Antibody Fv design against an ASCH domain-containing protein

The target is an ASCH domain-containing protein from Acidimicrobiales, and the sequence used may be one domain of it. The site comprises a strand, the glycine-rich loop that follows it, and neighbouring helices.

Target sequence: MTIDAVRDQTKTVTRRKVGSWESLKPGDRLTLIEKGMGLPKGAKQVVICEVEVVDVRVEPLSRITEAECAAEGFPQYTPFEFAAFWMAGHGYALPADERAVNRVLCRRIEWRYLDGEPS

Starting Fv: VH: QVQLLESGGKLVKPGGSLRLSCAASGFFIRMYDMIWIRQAPGKGLEWISYIQAKDGYTIYADSLMGRFTISRDNAKNSLYLQMNSLRTEDTAVYYCARDDFILLILPGDSDVKNHWGQGTLVTVSS VL: DIVMTQSPLSLPVTPGEPASISCRSSQSVVDDNGVNLLEWYLQKPGQSPQLLIYLVSFRASGVPDRFSGSGSGTDFTLKISRVEAEDAGVYYCMQDVQAPFTFGGGTKVEIK

Predicted starting complex, target first:
């Protein structure tokens, strides 16, 4: 789903449930593994890359903007569409409107890509 | 919450056609990659088709020989499998599944799972 | 097609004892990046299959840590450190390195 955005390094943020990743901080190094299925025969099904965390914060899910939808790897989504997608993937009911989204907190993690940089 | 419910399985004669439906609730089907998998009675699992959320790109197991078509209807929040030229070896329980896995971040990430429907039985017999 | 062969086909286990399931592929399941594309699924009696392990050794969400996966290339193992009654069912390995994506024949774990 976001594999192309990881491959071309346009995905620079992810959002997780509050309570996970509590010890993560700027400067930490992470390995991203994106696995796709249903790609054309011969296409790579996995992308692996190294990143360095540049920002970690808790914020309302509704703070996502159109530009951040692109940075999440969903340039085709509106902020509400992304929020609905995120909520469905994290055990929430689909939001009836933007007020339901305002009540949801997430941990926003931002990174930069490390193209072969030594750890 | 997230539910997938297949329907449309029934007894069909060889050479016939049948359309299976998979109704989704708790999420918008247009936003997820979706899969059809089948299981012949007393046999193992067989992946049969896949549809991508982003582009609607489809892929099929070669064994289907072009006889099946996966599609979705976003307005009805439903996935479909159109099955043509049915054969006795197509007898199986047919499952739809949602592919949740997008991105794994190490160390410590274990949030990957998928959701399967309960299945619908297709019997192809004279 | 890549053929996935599981052993044993049937595995009766006393509760609290370990279990080990083997999966062998007819071709390497390693992609061009050196990643092994192998998954394990569990189908409990009367239920649909569920993802248990992906990328050889990573547990899916909600899967207890008594389940572990290992292996590389063509040889893979699923271990259950102490089998519980709820672990009964048929276990399948699957490769998704190349279409058609294929499953093993299954290993039925039975609780004695």
């Amino acid at each position: 789903m976001t594999i192309d955005a990881v491959r071309d390094q346009t995905k620079t943020v992810t959002r997780r449930k509050v309570g996970s990743w509590e010890s993560l901080k700027p400067g930490d190094r992470l390995t991203l593994i994106e696995k796709g299925m249903g790609l054309p025969k011969g296409a790579k099904q996995v992308v692996i890359c190294e990143v360095e965390v540049v920002d970690v914060r808790v914020e309302p899910l509704s703070r996502i903007t159109e530009a951040e939808c692109a940075a999440e790897g969903f340039p085709q989504y509106t902020p509400f569409e992304f929020a609905a997608f995120w909520m469905a993937g994290h055990g929430y009911a689909l939001p009836a409107d933007e007020r339901a989204v305002n009540r949801v907190l997430c941990r926003r993690i931002e990174w930069r890509y490390l193209d072969g940089e030594p750890s | 919450q997230v539910q997938l419910l297949e329907s449309g399985g029934k007894l069909v004669k060889p050479g016939g056609s049948l359309r299976l439906s998979c109704a989704a609730s708790g999420f918008f089907i247009r936003m997820y990659d979706m899969i059809w998998i089948r299981q012949a009675p007393g046999k193992g699992l067989e992946w049969i088709s896949y549809i991508q959320a982003k582009d609607g790109y489809t892929i099929y197991a070669d064994s289907l020989m072009g006889r099946f078509t996966i599609s979705r209807d976003n307005a009805k929040n439903s996935l479909y499998l159109q099955m043509n030229s049915l054969r006795t070896e197509d007898t199986a329980v047919y499952y739809c599944a949602r592919d949740d896995f997008i991105l794994l971040i190490l160390p410590g990430d274990s949030d990957v799972k998928n959701h399967w429907g309960q299945g619908t039985l297709v019997t192809v017999s004279s | 097609d890549i053929v996935m062969t599981q052993s044993p086909l049937s595995l009766p286990v006393t509760p609290g004892e370990p279990a080990s399931i083997s999966c062998r592929s007819s071709q390497s399941v390693v992609d061009d990046n050196g990643v092994n594309l192998l998954e394990w699924y569990l189908q409990k009696p009367g239920q649909s299959p569920q993802l248990l392990i992906y990328l050889v050794s990573f547990r899916a969400s909600g899967v207890p840590d008594r389940f572990s996966g290992s292996g590389s290339g063509t040889d893979f193992t699923l271990k259950i450190s102490r089998v519980e009654a709820e672990d009964a069912g048929v276990y399948y390995c699957m490769q998704d390195v190349q279409a058609p994506f294929t499953f093993g024949g299954g290993t039925k774990v039975e609780i004695k």

Binder residues are marked HC (heavy chain) or LC (light chain), with sequential numbering along each chain. All structures and binding effects here are computed estimates that experiments would have to confirm.

At the start, CDR-H3 pairs with the backbone of target T31 and I33, while CDR-H1 rests against target E81, A84 and F85. LC E39 and LC D96 form salt bridges with target K35, and HC I35, HC Y50 and LC F101 surround target M37.

Trial 1. LC L37Y, in CDR-L1, ranks better than the starting design. The leucine lies against target Q45 and V46, whereas the tyrosine keeps Q45 and reaches target I33 and K35. Its broad ring plausibly covers their nonpolar surfaces better, although heavy-chain contacts also rearrange. This design becomes the baseline, the running best on which further edits are made.

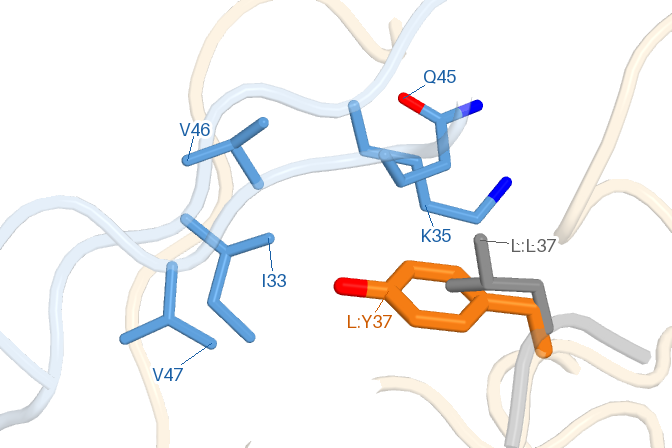
LC L37Y near target I33, K35 and Q45, with the old binder laid onto the new pose, the old side chain gray, the new one orange and target residues blue. Each close-up shows one of several predicted models, with close polar atoms joined by dashes; the discussion ignores those that don't recur across predictions.

Trial 2. HC D99K with HC D111E, both in CDR-H3, ranks far worse. In the baseline, HC D99 contacts target M37 and hydrogen-bonds to its backbone, while HC D111 only grazes the target. The variant has no reliable pose. A long, positive side chain may fit badly so near target K35, but neither edit is tested alone.

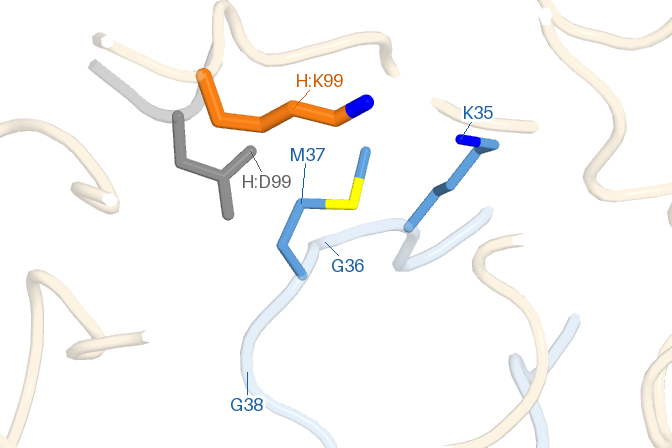
HC D99K laid onto the baseline pose, beside target K35, G36 and M37.

Trial 3. HC Y50F, HC L103F and HC D111H make a far poorer predicted binder. Beforehand, HC Y50 in CDR-H2 touches target M37 and G38, and HC L103 in CDR-H3 sits against target I3, V6 and K11. The edits remove a hydroxyl, enlarge a packed side chain and replace a peripheral acid. No dependable structure emerges to show which change matters.

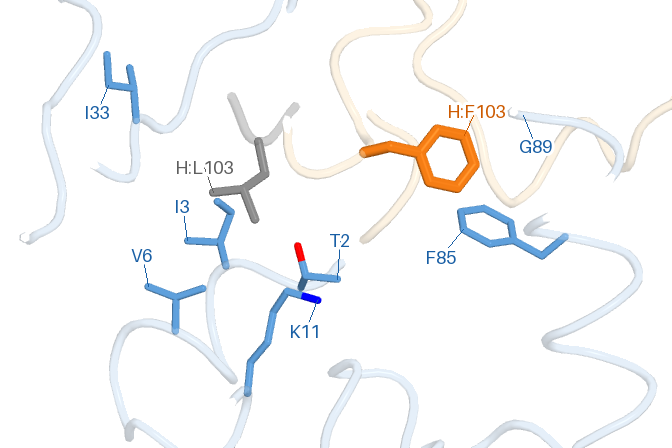
HC L103F laid onto the baseline pose, near target I3, V6 and K11.

Trial 4. HC Y32D, HC S110L and LC F101N are predicted to weaken binding greatly. HC Y32 normally rests on target F85 and bonds to its backbone, LC F101 in CDR-L3 covers target M37 and L39, and HC S110 has no stable contact. The new pose is uncertain, but trading two aromatic rings for small polar groups likely sacrifices hydrophobic packing.

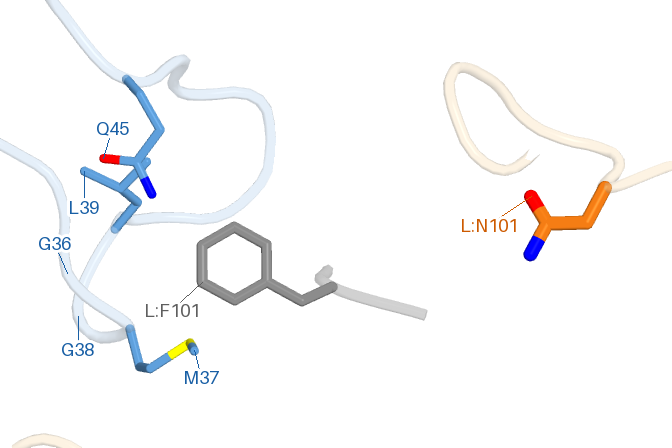
LC F101N superimposed on the baseline pose, by target M37 and L39.

Trial 5. HC L103F, HC L106K and HC D109N leave the ranking about unchanged. The phenylalanine keeps target V6 and K11 and reaches target L32, E34 and W111. HC 106 exchanges its backbone bond to target T31 and contact with I33 for packing against target W21 and L30. The neutral HC N109 loses the salt bridge to target R16. Gains and losses along CDR-H3 may cancel, and the edits are not kept.

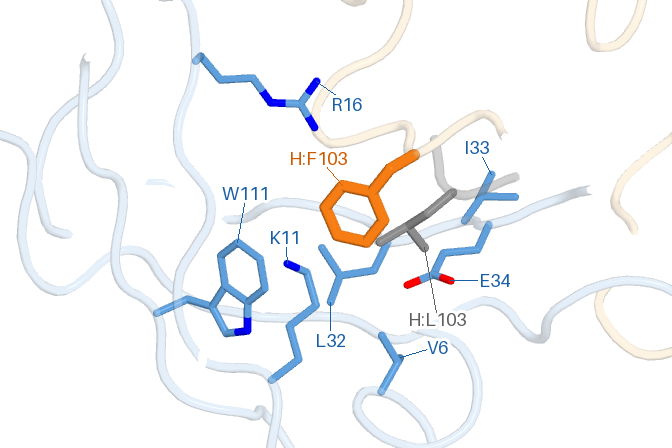
HC L103F among target V6, K11, L32, E34 and W111.

Trial 6. With HC I35L, LC D96Y and LC A99K, the design ranks worse. In the baseline, HC I35 touches target M37, LC D96 pairs with target K35, and LC A99 makes backbone bonds to target G42 and A43. The variant cannot be placed with confidence. Removing an acid and adding a lysine beside this lysine-rich stretch may spoil the charge match.

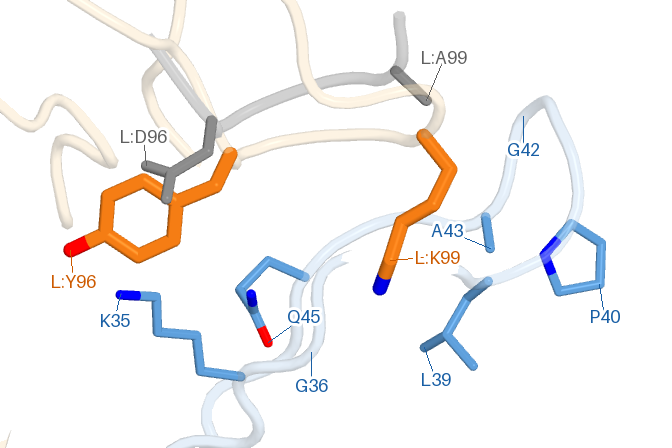
LC A99K and LC D96Y near target K35, L39, G42 and A43.

Trial 7. HC D109W alone gives a poorer predicted binder. Aspartate forms a salt bridge with target R16 and touches W21. Tryptophan spreads over target R16, S20, W21, L24 and I109 and hydrogen-bonds to S20, but cannot pair charges. That loss may not be the whole cause, since trial 5 tolerates it. The bulk may also disturb other contacts, as HC I35 leaves target M37 and HC Y32 loses its bond to target F85.

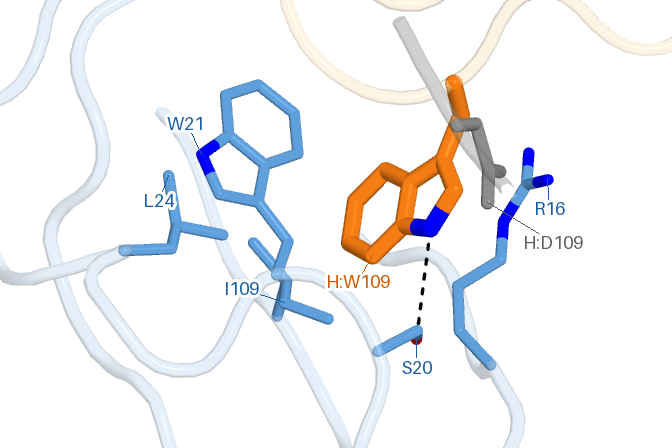
HC D109W with target R16, S20, W21, L24 and I109.

Trial 8. HC L106N, HC D109S and LC F101S together rank far worse. The original side chains supply, respectively, packing against target I33, the salt bridge to target R16, and cover for target M37 and L39. Small polar replacements probably erode all three, though there is no trustworthy pose to confirm it.

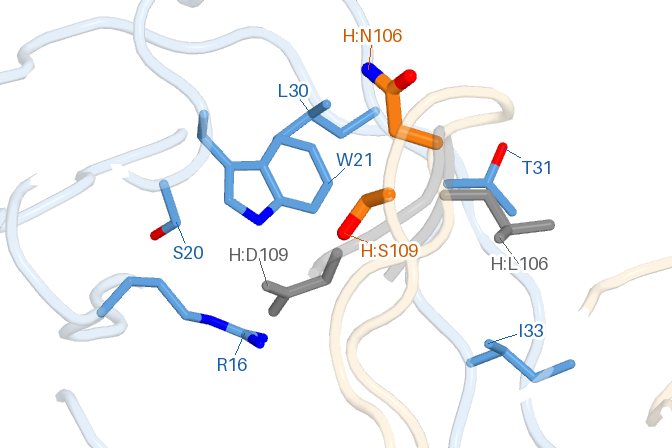
HC L106N and HC D109S near target R16, W21, T31 and I33.

Trial 9. HC D99Y, HC D111N and LC P100Q are predicted to weaken binding. The tyrosine gives up the bond to the backbone of target M37, bonds to target K35 instead, and lies against G36 and M37. The other two positions have little contact before or after. The pose shifts and HC I35 loses target M37, suggesting that the ring crowds this loop.

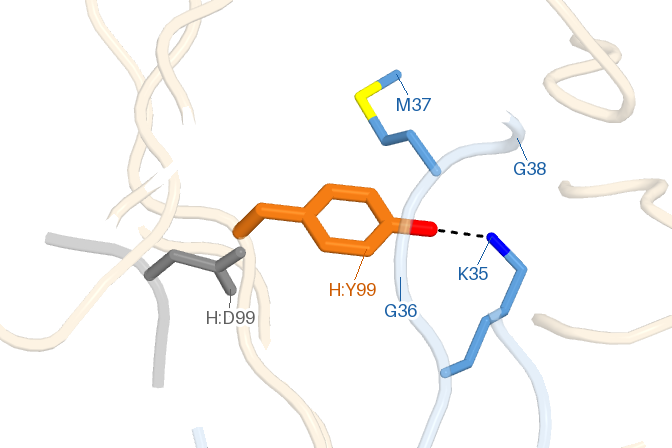
HC D99Y beside target K35, G36, M37 and G38.

Trial 10. HC I35S with LC F101L yields a much poorer predicted binder. Both original residues press against target M37, and both replacements are smaller. The variant's pose is unresolved, but the likely cost is a less complete hydrophobic pocket for the methionine.

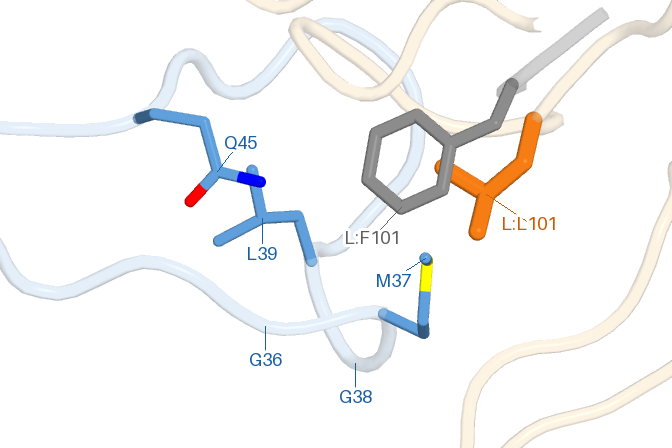
LC F101L overlaid on the baseline pose, near target M37 and L39.

Trial 11. HC K113Q with LC D31N ranks far better. In CDR-L1, the aspartate only brushes target Q45 and V47, whereas asparagine, whose amide can donate a hydrogen bond, bonds to the Q45 backbone. HC 113 in CDR-H3 has no persistent contact in either form. Elsewhere, HC K54 meets target M1 and HC L104 regains target I33. These modest changes do not fully explain so large a gain, and both edits enter the baseline without separate credit.

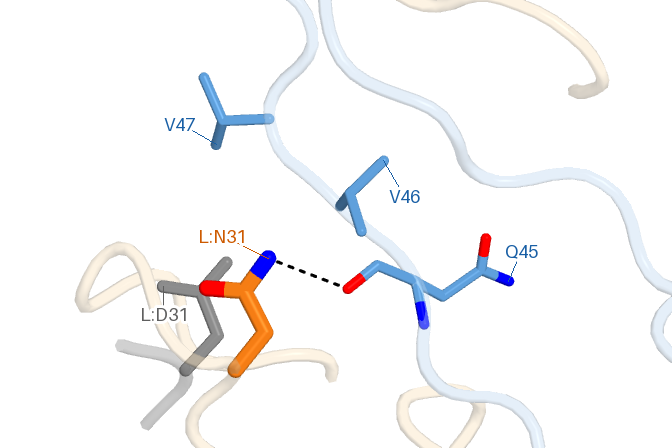
LC D31N alongside target Q45, V46 and V47.

Trial 12. HC I102G, HC L104I and LC V97W are predicted to strengthen binding. All three keep their backbone bonds, to target K35, I33 and Q45 respectively. The CDR-L3 tryptophan adds packing against target K44 and Q45, whose methylene groups may suit a flat ring. HC 104 stops packing against target I33, LC V35 picks up that contact, and LC N31 loses its bond to target Q45. No edit is isolated, and all three join the baseline.

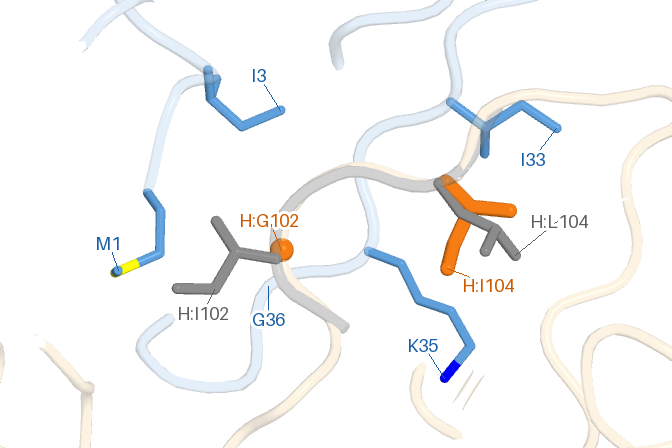
HC I102G and HC L104I near target I3, I33, K35 and G36.

Trial 13. HC I104V ranks level with the baseline. Valine keeps the backbone bond to target I33 and the contact with target K35, and also packs against I33. Both side chains are beta-branched and suit an extended backbone, which may make them interchangeable here. The baseline retains isoleucine.

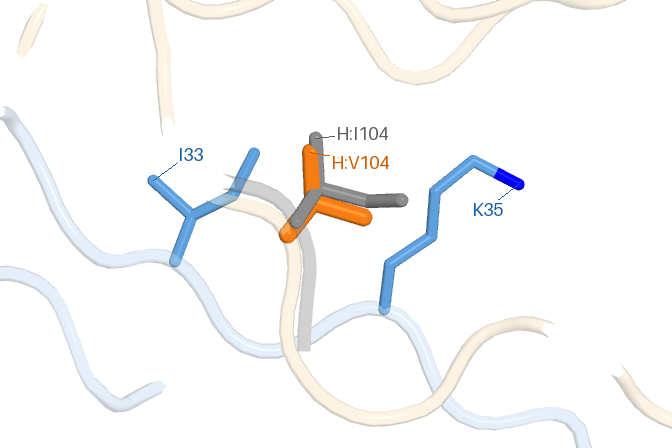
HC I104V beside target I33 and K35.

Trial 14. HC F28V, HC R98A and LC Y37R produce a far poorer predicted binder. The shortened HC 28 loses target A84 and L94, and HC 98 loses its bond to the backbone of target A88. The HC R30 salt bridge to target E81 also disappears. LC R37 bonds to the backbone of target K35 and G36 but lacks the tyrosine's contacts with target I33, E34 and Q45. A looser hold on both helix and strand is a plausible cause, and the edits are dropped.

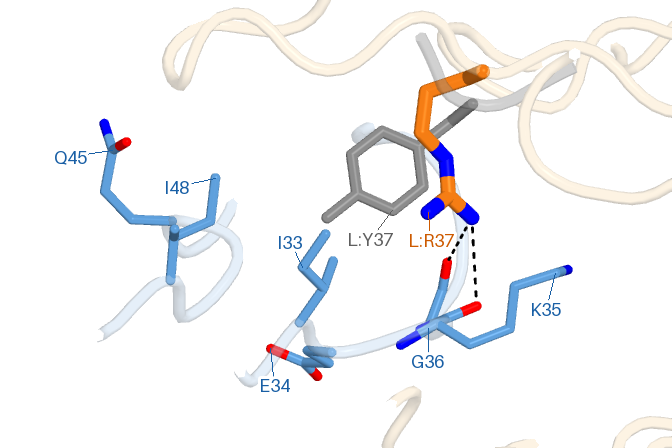
LC Y37R among target I33, E34, K35, G36 and Q45.

The best design comes from trial 12 and carries HC I102G, L104I and K113Q with LC D31N, L37Y and V97W. It ranks far better than the start, and its interface is predicted with confidence.

Final Fv: VH: QVQLLESGGKLVKPGGSLRLSCAASGFFIRMYDMIWIRQAPGKGLEWISYIQAKDGYTIYADSLMGRFTISRDNAKNSLYLQMNSLRTEDTAVYYCARDDFGLIILPGDSDVQNHWGQGTLVTVSS VL: DIVMTQSPLSLPVTPGEPASISCRSSQSVVNDNGVNYLEWYLQKPGQSPQLLIYLVSFRASGVPDRFSGSGSGTDFTLKISRVEAEDAGVYYCMQDWQAPFTFGGGTKVEIK

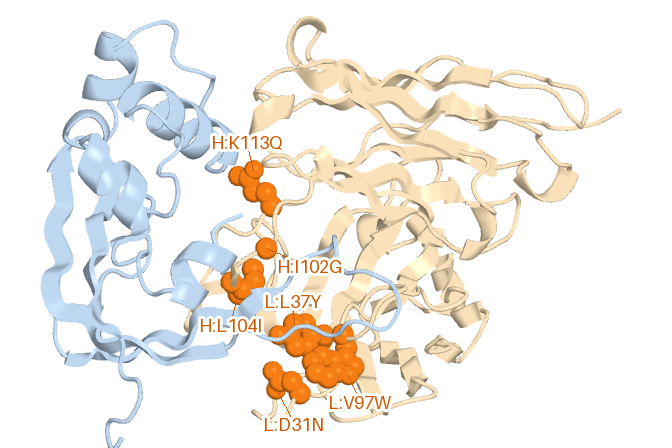
The whole final complex, with the target pale blue, the binder pale orange and side chains that differ from the start as orange spheres.

The predictions favor a binder that encloses target M37 with HC I35, HC Y50 and LC F101, keeps the compact HC D99 nearby, and offers target K35 the acids LC E39 and LC D96. They favor tyrosine at LC 37, the only gain traced to a single edit. LC N31 and LC W97 are favored together with their companion edits.

Along the target strand, the favored designs keep backbone pairing through HC 102, 104 and 106, with isoleucine or valine serving about equally at HC 104. At the helix around target F85, they keep the aromatic HC F28 and HC Y32 and the arginines HC R30 and HC R98.

The predictions disfavor tryptophan at HC 109, despite its wider contact. From combined edits only, they also argue against shrinking the pocket for target M37, placing lysine or tyrosine at HC 99, removing the acid at LC 96, and trimming the side chains that hold the helix.